A tryptophan on a loop between two helices is the landmark of this site, with a phenylalanine and a second tryptophan just before it and several arginines nearby. The target is a DUF1488 domain-containing protein from Pararobbsia alpina, possibly one domain of it, and the binder is a nanobody. Every structure, gain, loss or tie described here is a computed estimate, not a measurement.

Target sequence: MNIKLSTEPTLSGDGQFLEFVTEVNGREVRCALAREALETWFWVPPDAALSRLTRAYLDGSKRIAVVLERRIVKQAAEPVVLRAEHFSG

Starting nanobody: QVQLVESGGGLVQAGGSLRLSCAASGYTSSIILMGWYRQAPGKERELVAGISIVLGFIYYADSVKGRFTISRDNAKNTVYLQMNSLKPEDTAVYYCAARLLSSPRKLYWGQGTQVTVSS

Structure prediction before any mutation:
């Protein structure tokens, strides 16, 4: 699967998700990465601003892409949501 | 419920190297993060380097990138911080920290080890 993560994620209105898009085989897929997943697994402090969340997302993009690939297979509806639990396995 | 023991601190001249070790014991099966913070006099404790045990993701503070390397022994619950090209600004108490999946909003701390870099 050829996954390319966008470099300009945005914060959801409630501040609980980092929203981004990925391209899968020429198709754009809307995605959301839970803030708590970044806090749990990627050394992000509580209540971090968008810039710190974006740094972790970019620095961790290889691992996020692996988890995202598995989630895209399992979840038909958009946004495809990544939570902390999806990184443990 | 987990204990962290640091070692390897000391006095070193600028440009020198030190390797810190942090051994975890107790309830170690739940550890998902291990890393190093430091605190210089009059400053707040700052994250220096960290590893996600399961994911292999590694974080470095900008001030140490290219000079410090965090690593882990796969057979042990031990992480290392190799500190090269040390500067007086690196002088601090270095603390090992761990996060357990069972308590994801809490960090467990070691007692700290002093690193002093003389000019």
């Amino acid at each position: 699967m050829n996954i390319k993560l966008s470099t300009e994620p945005t914060l959801s209105g409630d501040g609980q998700f980092l929203e981004f898009v990925t391209e899968v085989n020429g198709r754009e897929v809307r995605c959301a990465l839970a803030r708590e997943a970044l806090e749990t697994w990627f050394w992000v402090p509580p209540d971090a601003a968008l810039s710190r969340l974006t740094r972790a997302y970019l620095d961790g993009s290889k691992r996020i892409a692996v988890v995202l690939e598995r989630r895209i297979v399992k979840q038909a509806a958009e946004p495809v949501v990544l939570r902390a639990e999806h990184f443990s396995g | 419920q987990v204990q962290l023991v640091e070692s390897g601190g000391g006095l070193v001249q600028a440009g020198g190297s030190l390797r810190l070790s942090c051994a975890a014991s107790g309830y170690t099966s739940s550890i998902i993060l291990m890393g190093w913070y430091r605190q210089a006099p009059g400053k707040e404790r700052e994250l220096v380097a960290g590893i996600s045990i399961v994911l292999g993701f590694i974080y470095y503070a900008d001030s140490v990138k290219g000079r410090f390397t965090i690593s882990r022994d796969n057979a042990k619950n031990t992480v290392y911080l190799q500190m090269n090209s040390l500067k007086p600004e690196d002088t601090a108490v270095y603390y090992c920290a761990a996060r357990l999946l069972s308590s994801p909003r809490k960090l467990y701390w070691g007692q700290g080890t002093q690193v002093t870099v003389s000019s």

Numbering runs sequentially along each chain, without an antibody scheme, and swaps always refer to the binder. In the starting model, the target's loop tryptophan, W43, meets the binder's CDR1, CDR2 and framework. CDR2 also reaches the target's W41, F42 and the helix carrying R52, R55 and R63, while CDR3 meets the target's E39.

The first round tries G50D/Y59Q in CDR2. G50 grazes the target's W43, and Y59 lies against the target's R52 and R55. Against the starting design, predicted binding favors the original by a wide margin. The variant cannot be placed reliably on the target. A charge beside the tryptophan or the loss of the tyrosine ring could each be responsible.

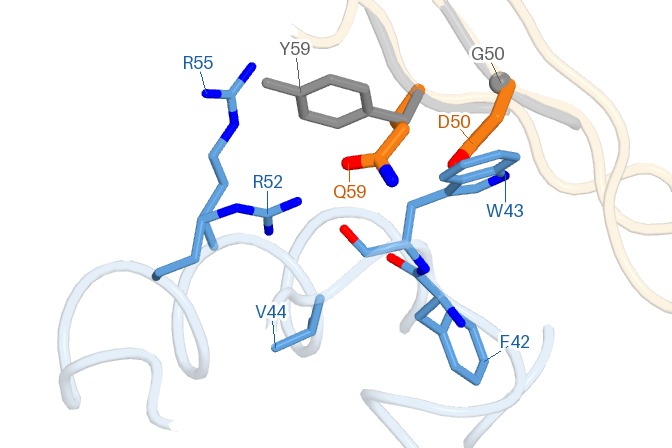
G50D/Y59Q laid onto the earlier pose, with old side chains gray, new ones orange and target residues, including W43, R52 and R55, blue. In every panel, a dashed line is a polar contact in that particular model; the text follows the consensus of the predictions, so the two can differ.

Next is M34V, at a CDR1 methionine that only brushes the target's W43. With valine in place, the target is predicted to be engaged far worse than by the starting design, and no dependable pose emerges. So light a contact does not explain this; perhaps methionine supports the nanobody's own fold.

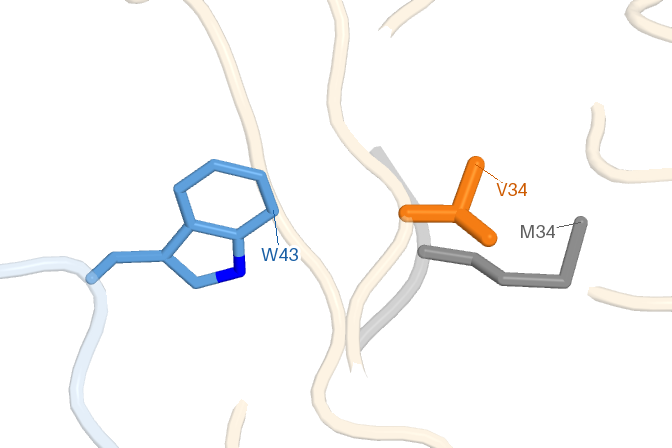
M34V beside the target's W43.

M34Y/F57M changes the same methionine along with CDR2's F57, which rests on the target's F42, W43, D59 and G60. The computed verdict is detrimental. The binding geometry becomes uncertain, and the blame cannot be divided, though neither replacement at position 34 has kept a clear pose.

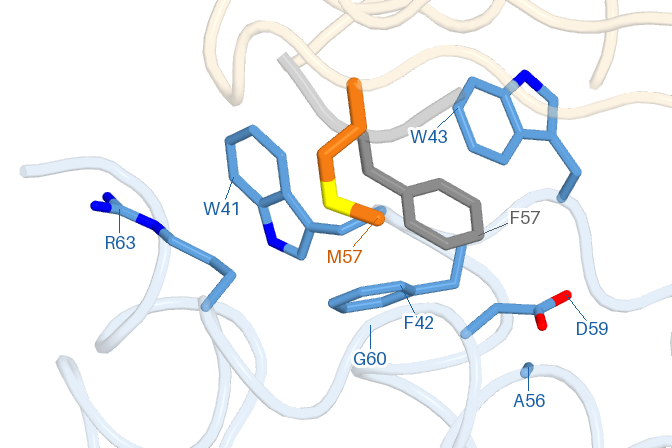
F57M among the target's F42, W43, D59 and G60.

L33T/G50S introduces hydroxyl groups at CDR1's L33, which leans on the target's W41 and W43, and at G50, also beside that W43. My read of the prediction is a large loss in affinity. No trustworthy pose remains. Polar groups may suit this aromatic surface poorly, or position 50 may have no room for a side chain.

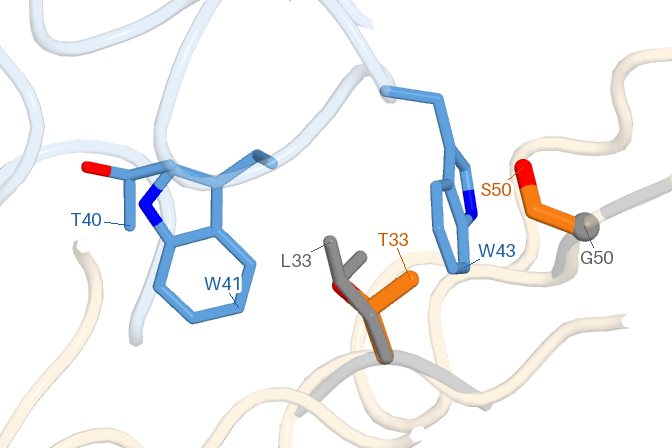
L33T/G50S laid onto the earlier pose, near the target's W41 and W43.

Y59R alone replaces the tyrosine lying against the target's R52 and R55. Compared with the starting design, the variant is at a large disadvantage in predicted binding. Its placement is unresolved. A flat ring can lie along arginine side chains, and this swap probably forfeits that fit while adding charge repulsion.

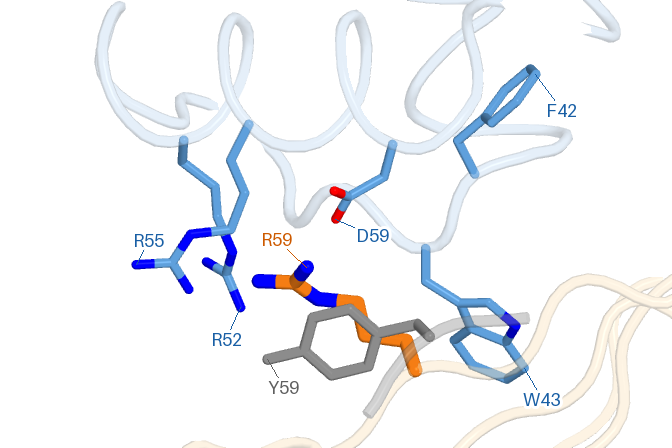
Y59R near the target's R52, R55 and D59.

In L55Y/P104R, the CDR2 leucine touches the target's W41, F42 and F87, and its backbone hydrogen-bonds to the target's R63; the CDR3 proline skims the target's T40. With both swaps, modelled engagement is worse than at the start. Without a reliable pose, crowding by tyrosine and a loosened CDR3 are both possible explanations.

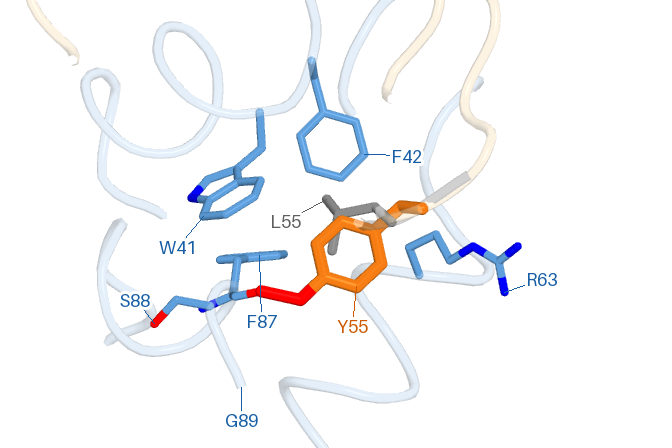
L55Y near the target's W41, F42, R63 and F87.

L33F/G35Y puts rings into CDR1, where L33 contacts both target tryptophans and G35 just reaches the target's W43. The pair is predicted to be strongly detrimental. The model finds no convincing arrangement, plausibly because the added bulk fills space that the tryptophans need.

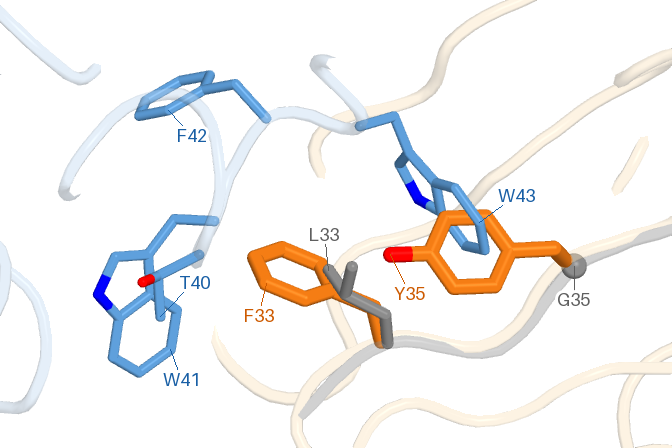
L33F/G35Y laid onto the earlier pose, near the target's W41 and W43.

Then comes G56D/R105K. G56 in CDR2 has no lasting target contact, while R105 in CDR3 forms a salt bridge with the target's E39. I read the computed result as a probable gain in affinity, and this becomes the best design so far. D56 lightly touches the target's R63, K105 holds no stable contact, and the binder's I32 leaves the target's T40. An acid near the arginine may help, though neither swap is tested alone. The lost salt bridge appears dispensable.

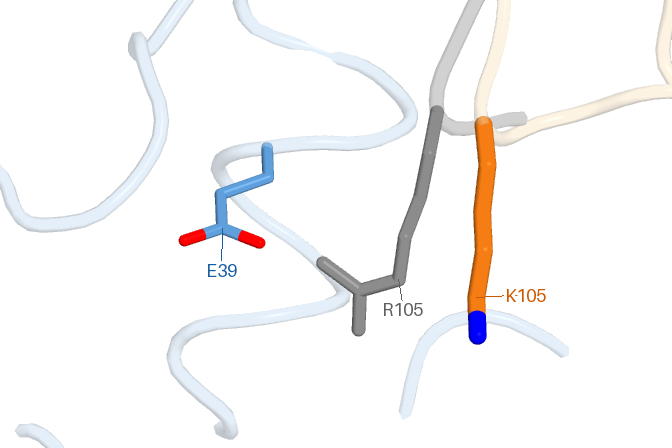
R105K with the target's E39.

Building on that, L33G/V54D removes the leucine against the target's W41 and W43, and a CDR2 valine against the same W41. Versus the best design so far, the predicted binding advantage goes to the variant, so both swaps are kept. G33 only grazes the target's W43, and D54 has no regular partner. However, the binder's S52 gains a hydrogen bond to that W43, and its R99 settles against the target's T40. Removing bulk may let the tryptophan seat better, but the credit belongs to the pair.

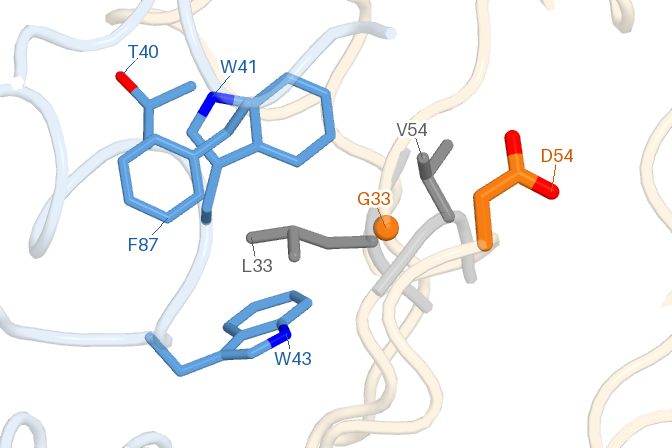
L33G/V54D near the target's T40, W41, W43 and F87.

L55I alters a leucine that now contacts the target's W41, F42 and R63. With isoleucine, the target is predicted to be engaged better than by the best design so far, and the swap is carried forward. The partners stay the same, so the contacts do not explain the gain. Branching closer to the backbone may give a snugger fit.

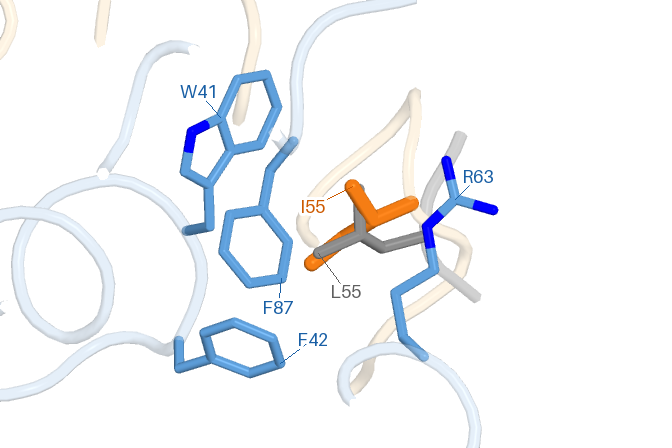
L55I among the target's W41, F42, R63 and F87.

The following round tries I32Y/I51A. I32 in CDR1 rests on the target's W41, and the backbone of I51 in CDR2 hydrogen-bonds to the target's W43. The computed verdict is unfavorable. Y32 keeps the W41 contact and adds packing and a hydrogen bond with the target's T40, and CDR3 gains contacts too, but A51 loses the bond to W43. That bond may be worth more than the additions: a busier interface need not be a better one.

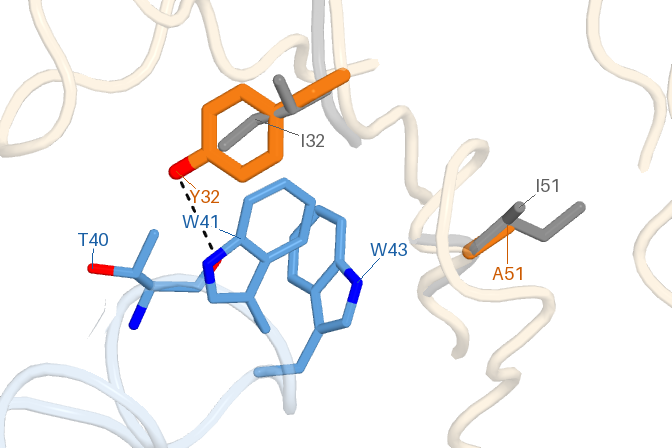
I32Y/I51A near the target's T40, W41 and W43.

I55P/L107F changes the isoleucine against the target's W41, F42 and R63, and a CDR3 leucine at the fringe of the target's W43. My reading of the model is that affinity probably falls. P55 loses those contacts, F107 stays peripheral, and the I51 backbone bond disappears, although the binder's R99 gains hydrogen bonds to the target's backbone. Proline may distort CDR2.

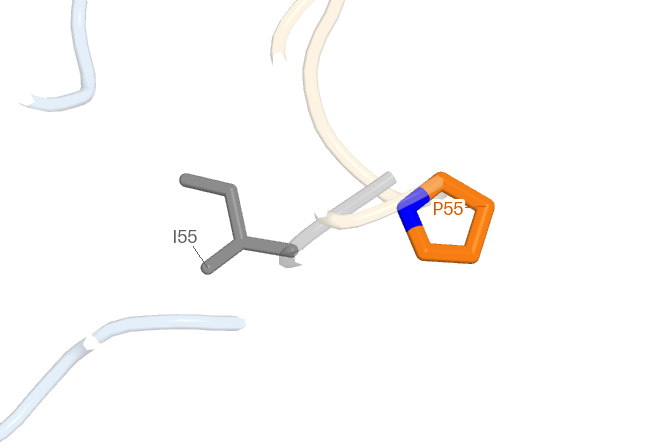
I55P, with the old binder laid onto the new pose and no target residue close enough to draw.

F57I/L101V exchanges the ring spanning the target's F42, W43, D59 and G60, and a CDR3 leucine that brushes the target's W41. In predicted binding, the best design so far wins by a long way. I57 retains only the target's F42, and V101 drifts out of contact. The I51 backbone bond goes, as do the contacts of I55 with the target's F42 and Y59 with the target's R55. The ring probably braces much of CDR2, though its swap is not isolated.

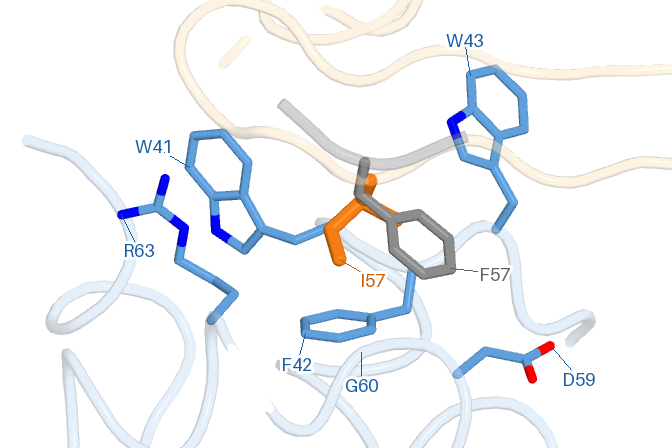
F57I among the target's F42, W43, D59 and G60.

G33A/I55L adds a methyl group at the glycine beside the target's W43 and restores leucine against the target's W41, F42 and R63. With these in place, computed engagement is worse than for the best design so far. A33 presses on the tryptophan, and L55 additionally reaches the target's F87. Since isoleucine has already beaten leucine here, the reversal could account for the loss, leaving alanine's effect unclear.

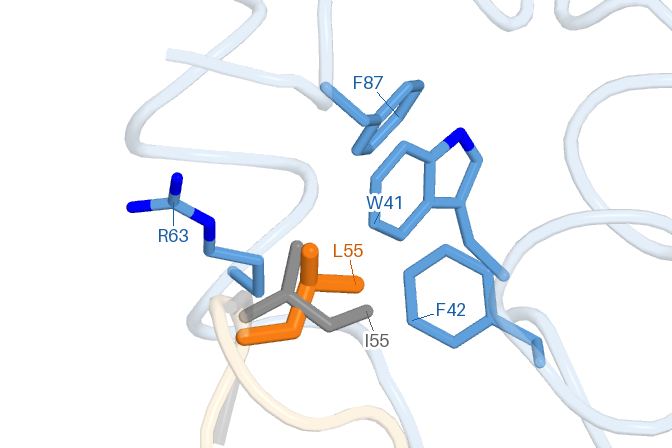
I55L beside the target's W41, F42, R63 and F87.

I55W/F57Q replaces two CDR2 residues that share the target's F42 and between them cover its W41, W43 and nearby helix. The prediction rates this as severely detrimental, and no credible pose is found. Tryptophan may be too large for its place, while glutamine lacks the broad nonpolar face of phenylalanine.

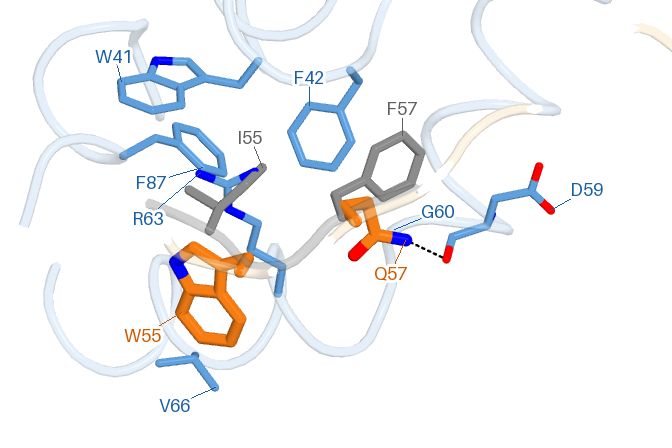
I55W/F57Q near the target's W41, F42, D59, G60 and R63.

S52Y concerns the CDR2 serine that hydrogen-bonds to the target's W43 and to the backbone of its W41. I take the prediction to mean a steep loss in affinity. The complex has no well-defined geometry, probably because tyrosine cannot fit its hydroxyl where serine does.

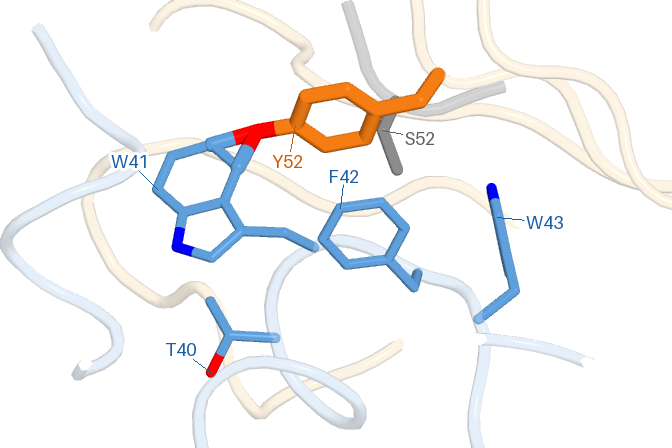
S52Y near the target's W41, F42 and W43.

S52G removes the side chain of that same hydrogen-bonding serine. Set against the best design so far, the variant comes second in predicted binding. G52 merely skims the target's W43, and the binder's I51 and Y59 lose their hold on it, while L101 gains contact with the target's W41. Smallness alone seems insufficient: the hydroxyl likely matters too.

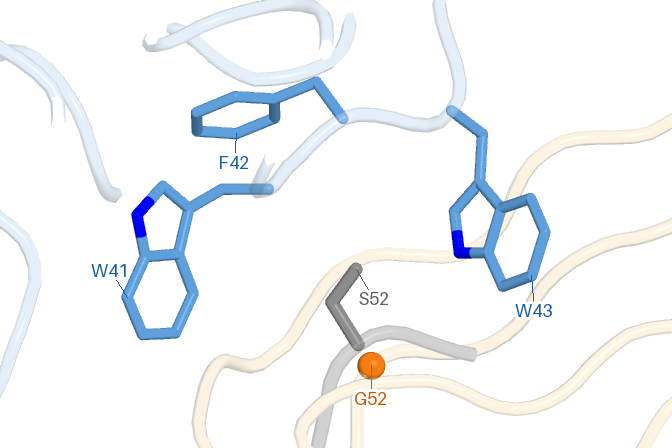
S52G beside the target's W41, F42 and W43.

Y59N shortens the residue that now spans the target's W43, R52 and R55. With asparagine, the model engages the target less well than the best design so far does. N59 keeps the tryptophan but misses both arginines, and the binder's Y60 loses its backbone hydrogen bond to the target's R55. As with Y59R, the ring's reach and flat face are probably what is missing.

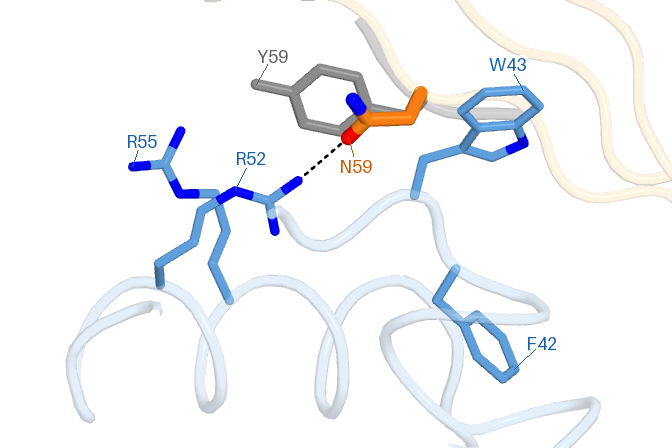
Y59N near the target's W43, R52 and R55.

S52W/Y59D combines swaps at the serine bonded to the target's tryptophans and the tyrosine against its arginines. The computed verdict is heavily detrimental, with no reliable placement. Aspartate might be expected to suit arginines, but any benefit is hidden by the likely crowding at position 52 and the loss of the tyrosine ring.

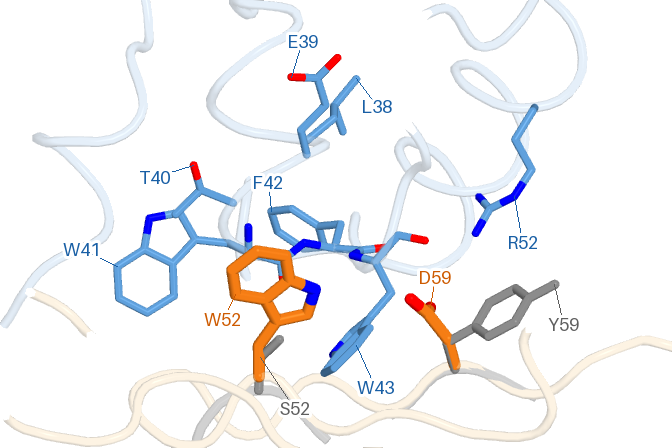
S52W/Y59D laid onto the earlier pose, near the target's W41, W43 and R52.

The best design overall carries L33G/V54D/L55I/G56D/R105K. It is predicted to bind far better than the start, and its interface is modelled with confidence.

Final nanobody: QVQLVESGGGLVQAGGSLRLSCAASGYTSSIIGMGWYRQAPGKERELVAGISIDIDFIYYADSVKGRFTISRDNAKNTVYLQMNSLKPEDTAVYYCAARLLSSPKKLYWGQGTQVTVSS

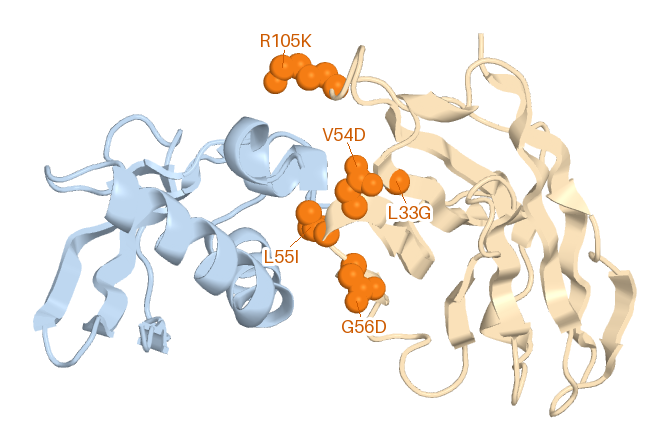
The final complex, with the target pale blue, the binder pale orange and side chains that differ from the start as orange spheres.

The predictions favor a binder that gives the target's W43 room and surrounds it mainly with CDR2, backed by framework Y37 and L47. They favor a small hydrogen-bonding serine at binder position 52, an intact backbone bond from I51, isoleucine at 55 against the target's W41 and F42, phenylalanine at 57 across the loop and helix, and tyrosine at 59 along the target's R52 and R55. The binder's Y60 and D62 also hold that R55 throughout the accepted designs' start and end points, and are untested by swaps. M34 is best left alone. Glycine at 33 and aspartates at 54 and 56 are favored, though only as parts of paired swaps, and a salt bridge to the target's E39 appears optional. The models argue against bulk at 52, against losing either CDR2 ring or putting a positive charge at 59, and, more tentatively, against larger side chains at 33, 35, 50 and 55.